The target is 3-oxoacyl-ACP reductase from Alteromonadales.

Target sequence: MFKEKVVIVSGCSKGIGLEICQQYLAEGAKVYGIARSSVPEELQSNPNFTWLQGSISDSRFVLDSIATIKARDERIDILVNNAGINHDSLIQLMALEDWQKVLTTNLKGTFNLCQQVLPIFKAQQFGRIINMVSKSGVVGREGQINYATSKGAIIGMTRTIAREYGKDNILCNAVAPGLIETQMVDSAEQSIVAPIIDCTSVRRMGQCSEVARTVLHLTSDAPNYQNGEVIHLDGGFLI

Starting nanobody, numbered sequentially along the chain: EVQLVESGGGVVQPGGSLRLSCVASRILVEDNTMAWYRQTPGNQRDWLATITRSGTLSYADSVKGRFTVSRDNAKNTVYLQMNSLRPEDTALYYCRDVNDNYWGQGTLVTVSS

The predicted pose of the binder on its target:
């Protein structure tokens, strides 16, 4: 369904980002994955996958990455902003450095990629942007003032891009996953996650494949009437 | 008007080396992303290598380890050093200013015994 599409996925090394890359590749897309340090062998062995090693917070790296994609493939169709970090602490204990690191990676990094792809999308009269956010960015979370601020700001960015570029066939939506199983949960983590699972109506963690399926759906060629939305994927958490 | 002039092509035996040059006018190679391509008759141009404004290098798998892109900003020139040449490297080689979408006219490389 995505044959000939050129896709950028940030934060591609594990979890949701890895699964998103794999599903796009399975649908015939060319995928450029951004990760700082490593990429799994199953991605590196795919001839349609290219690793761009670097940080999205580095504006020069992003500029160079976009120029390289243009040189190689002449177009960019889809941007999935999935890279992000957290450094949780209560506000009175939070080091300024941890505040800055989270905003720089999550917010500035998302801005950097959007800034570079939007002129290309406009010239093409086609583009799809998915910004991975979280429930924390919508409702807040104790101990996550930096992370929640960054994800809330990205929601504002999502709506602004959708408003400004919708007439150019450019759609921008955010996806807010709930509790997603990205790695094995040990016994200590089980005591933390079990109450959260009990607050879901489906009574389970979500899977990375379920998140990726939604991302692929929202980025298809099919006519879409969802633009500027925050799509919650949380298993009916506290409804 | 931007002009890109490739040179350095010629006939070489398998296993040999050539260095291609691309001299630019009306742009600075240091301010642009520059790339090398090649084309065989009846086929589309194949991307080979890129050097970005910041100097980041990237290569197609078919030439990685054998070809090296570089530039000399004082001479406003981009180079493609081609080593361990094979008969399948026979092609017309092009330099491109990716930012402004200008192409050179090409220089022919023939690899034969």
């Amino acid at each position: 369904m995505f044959k000939e599409k050129v896709v950028i996925v940030s934060g591609c090394s594990k979890g949701i980002g890895l699964e998103i890359c794999q599903q796009y590749l399975a649908e015939g897309a060319k995928v450029y994955g951004i990760a700082r340090s490593s990429v799994p062998e199953e991605l590196q062995s795919n001839p349609n996958f290219t690793w761009l090693q670097g940080s999205i917070s580095d504006s020069r790296f992003v500029l160079d990455s976009i120029a390289t994609i243009k040189a190689r493939d002449e177009r960019i169709d889809i941007l999935v902003n999935n890279a992000g970090i957290n450094h949780d602490s209560l506000i009175q204990l939070m080091a300024l450095e941890d505040w800055q690191k989270v905003l720089t990676t999550n917010l500035k990094g998302t801005f950097n990629l959007c800034q570079q792809v939007l002129p290309i999308f406009k010239a093409q009269q086609f583009g799809r942007i998915i910004n991975m956010v979280s429930k924390s960015g919508v409702v807040g979370r104790e101990g996550q003032i930096n992370y929640a601020t960054s994800k809330g700001a990205i929601i504002g960015m999502t709506r602004t891009i959708a408003r400004e570029y919708g007439k150019d066939n450019i759609l921008c939506n955010a996806v807010a996953p709930g509790l997603i199983e990205t790695q094995m949960v040990d016994s200590a983590e089980q005591s933390i996650v079990a109450p959260i699972i009990d607050c879901t109506s489906v009574r389970r963690m979500g899977q990375c494949s379920e998140v990726a399926r939604t991302v692929l759906h929202l980025t298809s060629d099919a006519p879409n009437y969802q633009n500027g939305e925050v799509i919650h994927l949380d298993g009916g958490f506290l409804i | 008007e931007v002009q890109l002039v490739e040179s350095g092509g010629g006939v070489v035996q398998p296993g040999g080396s050539l260095r291609l040059s691309c001299v630019a006018s009306r742009i600075l190679v240091e301010d642009n992303t520059m790339a090398w391509y090649r084309q065989t008759p009846g086929n589309q141009r194949d991307w080979l290598a890129t050097i970005t404004r910041s100097g980041t290098l990237s290569y197609a798998d078919s030439v990685k380890g054998r070809f090296t892109v570089s530039r000399d900003n004082a001479k406003n020139t981009v180079y493609l050093q081609m080593n361990s040449l094979r008969p399948e490297d026979t092609a017309l080689y092009y330099c491109r200013d990716v930012n402004d979408n200008y192409w050179g006219q090409g220089t022919l490389v023939t690899v034969s015994s």

The structures and binding effects described here, however plausible, were computed rather than measured.

The first design, T33P+S58N, was predicted to be deleterious relative to the starting nanobody. In CDR1, proline lay against the target's A67 just as threonine had. In CDR2, asparagine turned a glancing contact with the target's T68 into packing and a hydrogen bond, but the binder's S54 lost its contact with the target's R60. Proline may have strained its loop, although neither substitution could be blamed separately. Both were dropped.

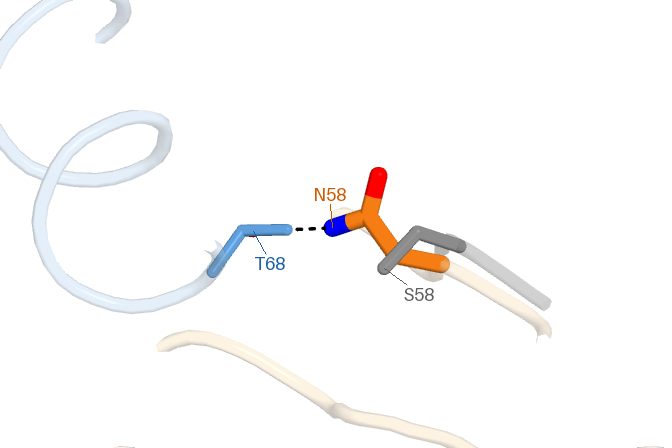
S58N beside the target's T68, with the old side chain in gray, the new one in orange and the target in blue. Dashes in these pictures mark polar contacts in a single prediction; the discussion ignores those that don't recur across predictions.

T33V alone was also predicted to be deleterious, so the starting nanobody remained the best design so far. Valine has nearly the shape of threonine, with a methyl replacing the hydroxyl, and it kept the contact with the target's A67. However, the binder's T56 lost its hydrogen bond to the target's D64, suggesting that a small change in CDR1 could alter how CDR2 sat.

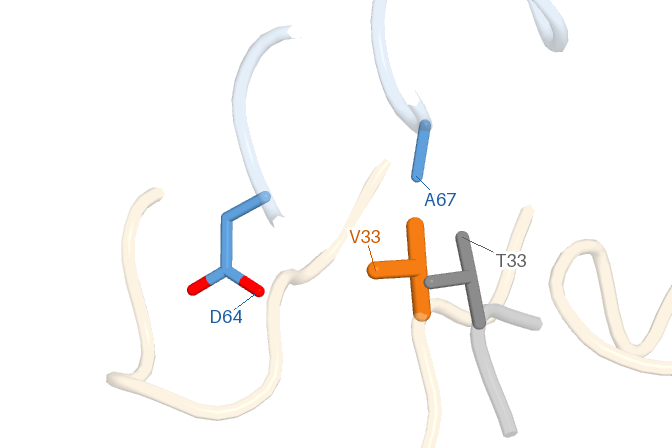
T33V with the target's D64 and A67.

R96V, in CDR3, was predicted to be strongly deleterious and was discarded. Arginine had formed a salt bridge with E74, in a loop of the target. Valine is too short and has no charge to replace that interaction, and the nanobody could no longer be placed reliably on the target. Since this was the only substitution, the salt bridge looked like an important anchor.

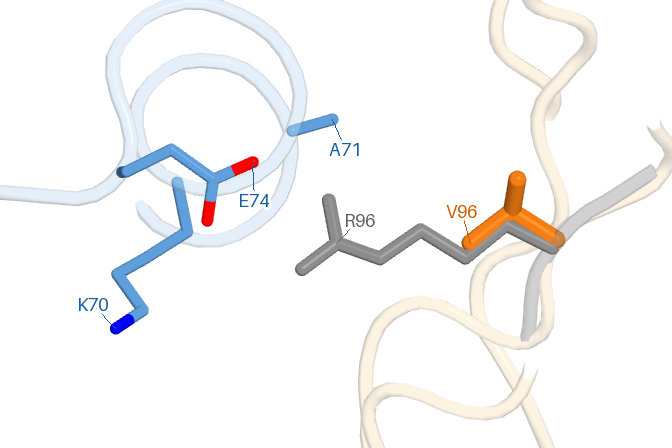
R96V laid onto the earlier design's pose, near the target's K70, A71 and E74.

The combination L28D+S58T+N99I was predicted to be beneficial. Threonine at 58 rested against the target's T68, which serine had only grazed. In CDR3, isoleucine at 99 reached the target's A67, where asparagine had made no lasting contact, and the binder's R53 also gained a contact with the target's L63. Position 28, in CDR1, had no steady partner before or after. Added nonpolar contact with the target's helical surface was a plausible explanation, though no substitution was isolated. All three were carried forward in the new best design so far.

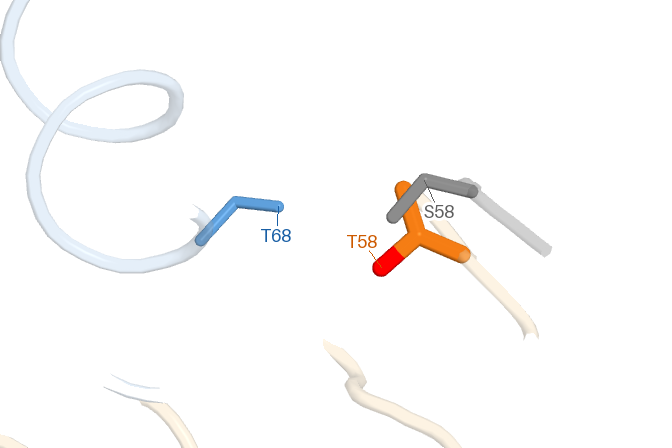
S58T next to the target's T68.

On that background, the prediction for R96D+I99Y was deleterious. Tyrosine spread over the target's A67, K70 and I120, and the binder's W47, T56 and T58 gained contacts too. Aspartate at 96 removed the proximity of two positive charges, the binder's R96 and the target's K70, but also gave up the salt bridge to the target's E74 and found no partner of its own. That loss probably outweighed the extra packing, and the pair was not kept.

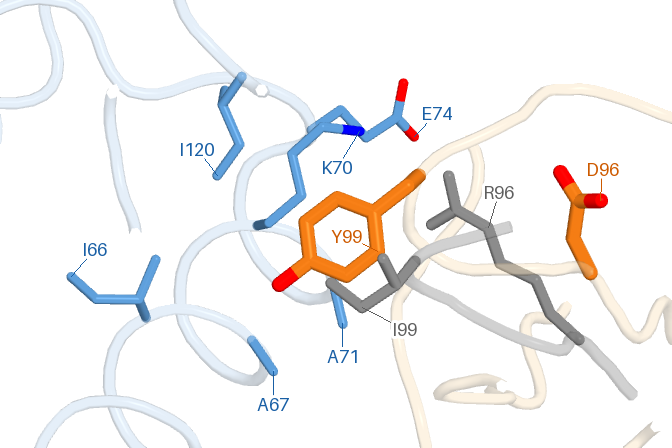
I99Y and R96D among the target's I66, A67, K70, A71, E74 and I120.

R53G+S54D+I99F was predicted to be strongly deleterious. In the best design so far, the binder's R53 touched the target's L63, S54 met R60 and hydrogen-bonded to D64, and I99 lay on A67. The variant had no dependable binding arrangement, so its contacts could not be compared. Aspartate at 54 may have repelled the target's D64, glycine may have loosened CDR2, or phenylalanine may have fitted poorly. None was retained.

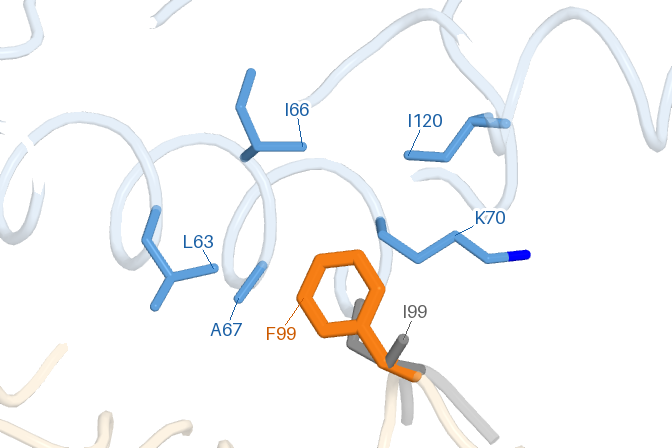
I99F with the target's L63, I66, A67, K70 and I120.

T33V was then tried with L28D+S58T+N99I in place, and was again predicted to be deleterious. Position 33 still touched the target's A67, but in CDR3 the contact with that alanine passed from I99 to V98. As before, the visible change lay away from the substituted residue, and it did not clearly explain the result. Threonine stayed.

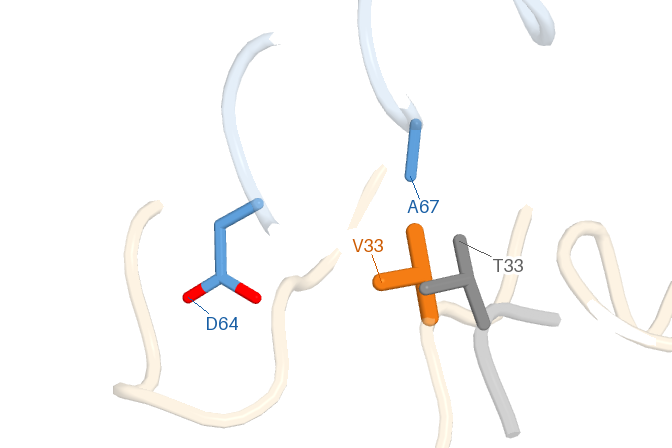
T33V beside the target's D64 and A67.

The single CDR2 substitution R53T was predicted to be beneficial. The long arginine had leaned on the target's L63. Threonine instead sat against the target's D64, hydrogen-bonded to it through both side chain and backbone, and also hydrogen-bonded to the target's R60. The backbone of the binder's S54 gained a bond to D64 as well, and framework residue Y37 settled against the target's A71. A short hydroxyl-bearing residue apparently let the loop close around the carboxylate, and removing a positive charge near R60 may also have helped. R53T joined the best design so far.

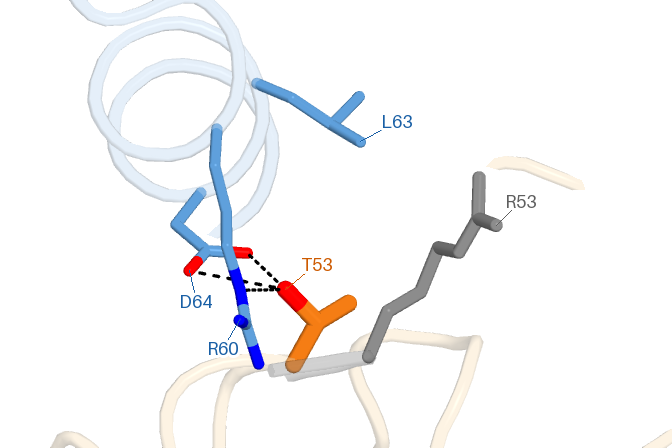
R53T with the target's R60, L63 and D64.

A strongly deleterious effect was predicted for T52L+T53N+V98A, which was set aside. The binder's T52 and T53 had both hydrogen-bonded to the target's D64, while V98 had covered the target's A67, K70 and A71. No reliable complex emerged for the variant. Leucine's side chain cannot donate a hydrogen bond, asparagine holds its donor in a different place from threonine, and alanine covers less surface than valine, so both CDR2 and CDR3 may have lost their fit.

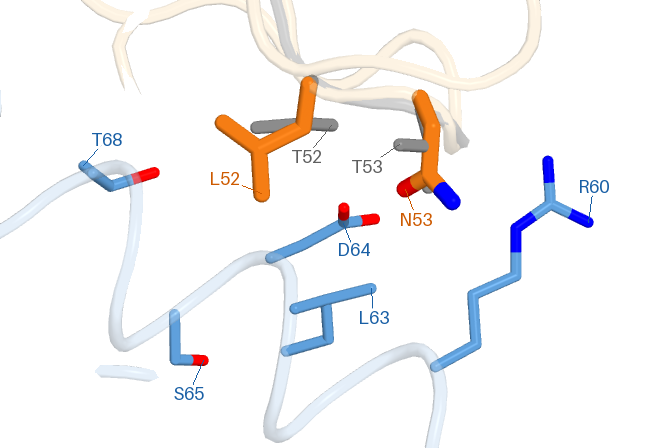
T53N and T52L laid onto the earlier design's pose, with the target's R60, L63, D64, S65 and T68.

T53N+V98E was likewise predicted to be strongly deleterious, and left the nanobody's placement uncertain. It again removed the threonine that engaged the target's R60 and D64. Glutamate at 98 might seem a partner for the target's K70, but valine had also lain on the target's A67 and A71, where burying a charge would probably be costly. The two effects could not be separated, and neither substitution was kept.

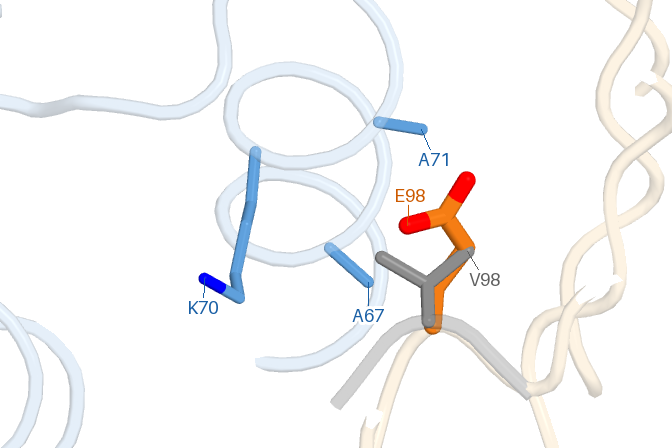
V98E laid onto the earlier design's pose, near the target's A67, K70 and A71.

For T50H+T52S+T53S, all in CDR2, the predicted effect was strongly deleterious. Histidine at 50 packed against the target's T68 and hydrogen-bonded to it, where threonine had made only light contact, and the binder's I99 gained a backbone hydrogen bond to the target's K70. Around the target's D64, however, S52 kept only packing, while S53 kept a hydrogen bond but lost the backbone bond, the packing and the link to the target's R60. Serine retains threonine's hydroxyl, so the missing methyl groups may have mattered for positioning it, or the larger histidine may have displaced the loop. The best design so far was unchanged.

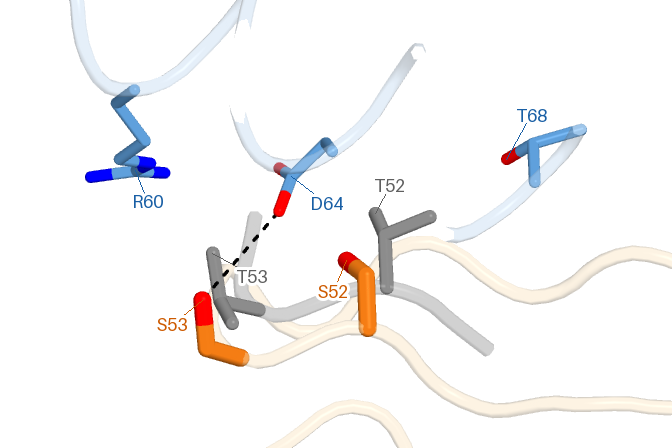
T53S and T52S with the target's R60, D64 and T68.

The design carrying T53I+V98L was predicted to be strongly deleterious and was not taken further. Isoleucine is branched like threonine but has no hydroxyl to offer the target's D64 or R60. Leucine is nonpolar like valine, but longer, and may have crowded the target's surface at A67, K70 and A71. Without a trustworthy model of this complex, both explanations remained inferences.

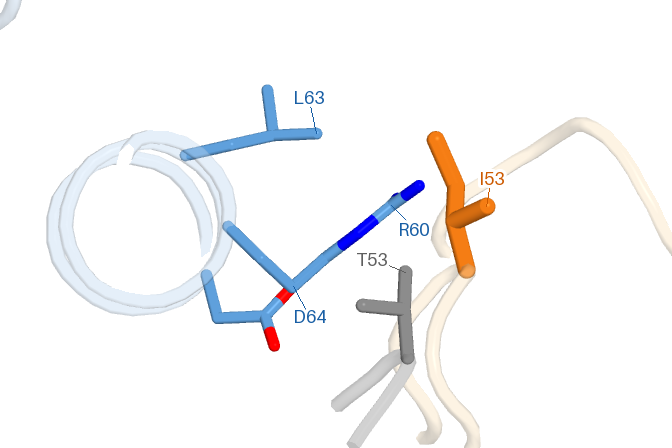
T53I beside the target's R60, L63 and D64.

Next came T52H+T53Q+S54Y, also predicted to be strongly deleterious. Histidine at 52 touched the target's D64, A67 and T68 and hydrogen-bonded to T68. Glutamine at 53 only brushed the target's L63, and tyrosine at 54 lay against the target's R60. None of these positions still hydrogen-bonded to D64, and a bond to it from the binder's T56 apparently could not compensate. The larger side chains seemed to have traded well-placed polar interactions for less useful contact, and the smaller ones were retained.

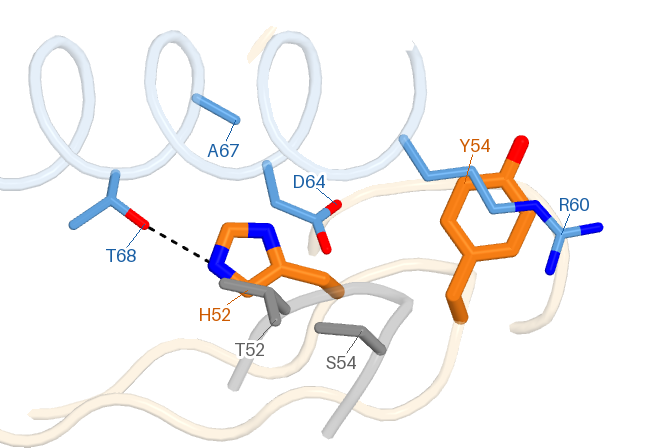
T52H and S54Y among the target's R60, D64, A67 and T68.

N101D, in CDR3, was predicted to be neutral. Asparagine had made no steady contact, and aspartate came only to the edge of the target's K70, while the binder's I99 gained a backbone hydrogen bond to that lysine. Opposite charges that meet loosely in water often contribute little, which may have been the case here. The best design so far stayed as it was.

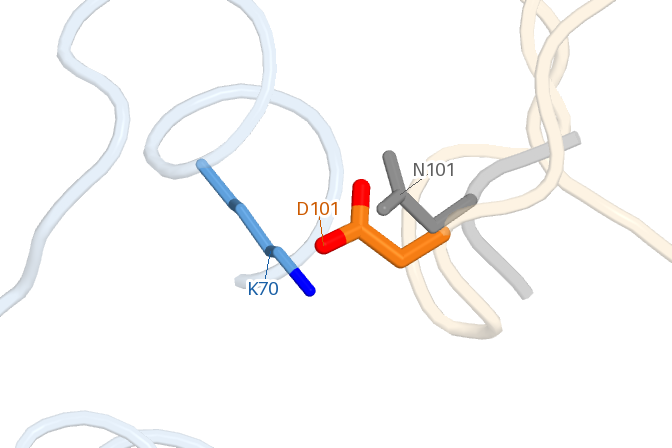
N101D near the target's K70.

With T52H+T53W, the prediction was strongly deleterious. Both threonines that had hydrogen-bonded to the target's D64 gave way to aromatic rings, and no convincing binding mode was found. Histidine and tryptophan can donate hydrogen bonds, but their bulk probably kept the CDR2 backbone from approaching the carboxylate. The pair was dropped.

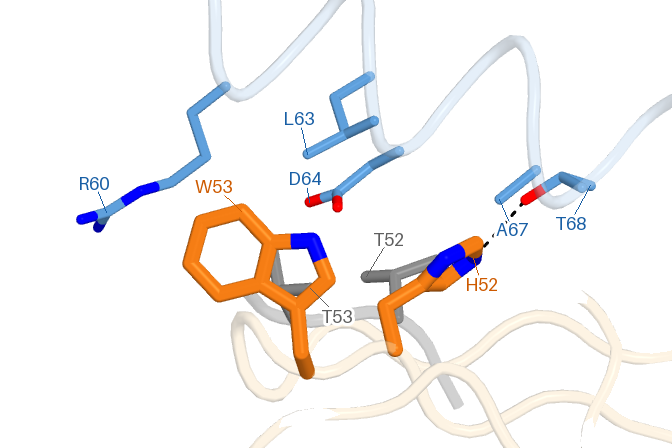
T53W and T52H with the target's R60, L63, D64, A67 and T68.

T33V+N101D was predicted to be beneficial, and both substitutions entered the best design so far. Valine now touched the target's D64 as well as A67, while D101 again only grazed the target's K70. In CDR3, V98 gained a backbone hydrogen bond to K70, and I99 moved from A67 to the target's L63. Since N101D alone had been neutral on the same background, valine appeared to make the difference here, despite having been deleterious twice. Its value may have depended on T53, on D101 or on both, so a substitution's effect in one background was a poor guide to its effect in another.

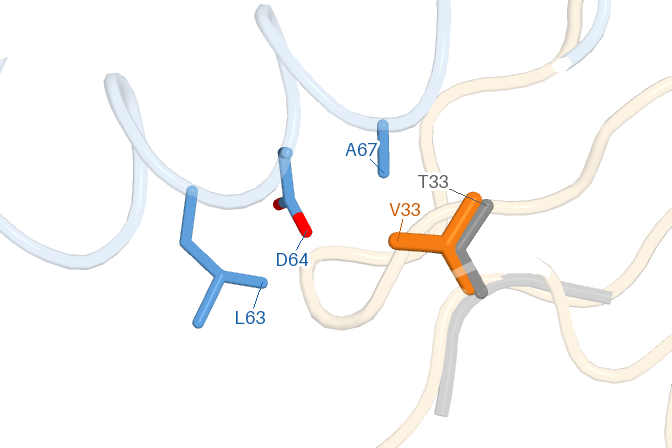
T33V with the target's L63, D64 and A67.

T53Y was predicted to be strongly deleterious and was not kept. Tyrosine lay against the target's R60 and L63 but gave up threonine's packing and its side-chain and backbone hydrogen bonds with the target's D64. This single substitution isolated the importance of position 53. A hydroxyl at the far end of a ring apparently could not stand in for one close to the backbone.

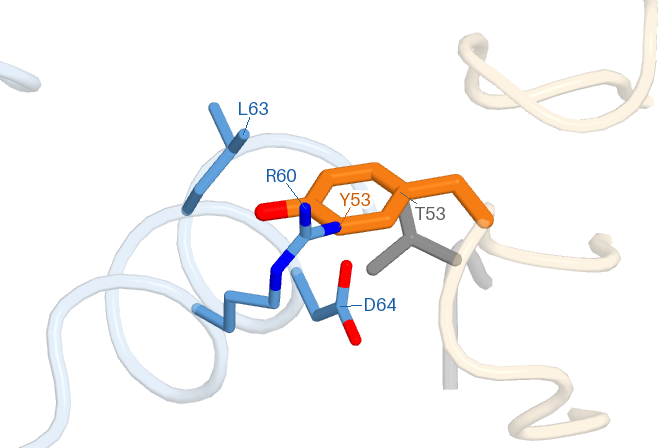
T53Y beside the target's R60, L63 and D64.

The best design overall carried L28D+T33V+R53T+S58T+N99I+N101D. Together these substitutions were predicted to be strongly beneficial relative to the starting nanobody, and the interface was modelled with confidence.

Final sequence: EVQLVESGGGVVQPGGSLRLSCVASRIDVEDNVMAWYRQTPGNQRDWLATITTSGTLTYADSVKGRFTVSRDNAKNTVYLQMNSLRPEDTALYYCRDVIDDYWGQGTLVTVSS

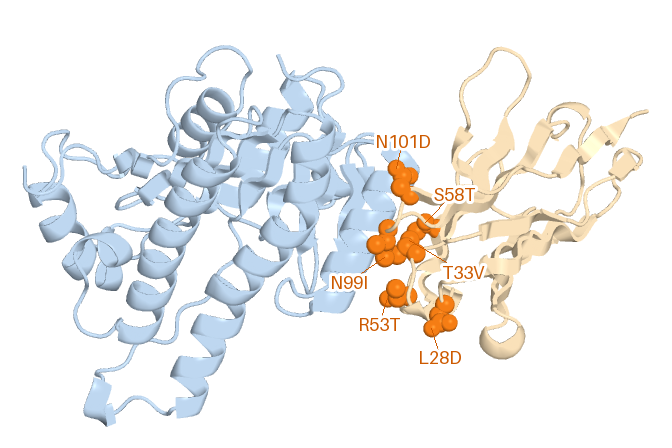
The whole final complex, with the target in pale blue, the binder in pale orange and the side chains that differ from the start as orange spheres.

The predictions favored a binder that held two acidic residues of the target, D64 and E74, and covered the helical surface between them. For D64, they favored short hydroxyl-bearing side chains in CDR2, namely T52, T53 and S54, with the backbone at 53 and 54 also forming hydrogen bonds. For E74, they favored the long, positive R96, even with the target's K70 nearby. In between, modest nonpolar residues suited the surface: the binder's V98 on the target's A67, K70 and A71, and I99 on the target's L63. Framework residues Y37 and W47 also covered A71, though they were never varied. In the binder, V33 was favored only alongside T53 and D101, and the separate worth of D28, T58 and I99 was not established.

The predictions disfavored replacing the binder's R96 or putting tyrosine at 53. Designs with bulky or nonpolar residues at 52 to 54, serines at 52 and 53, an aspartate at 54, or a different size or charge at 98 also fared poorly, although those substitutions came in combinations. Above all, the predictions weighed against gaining contacts elsewhere at the expense of the hydrogen bonds to the target's D64 or the salt bridge to its E74.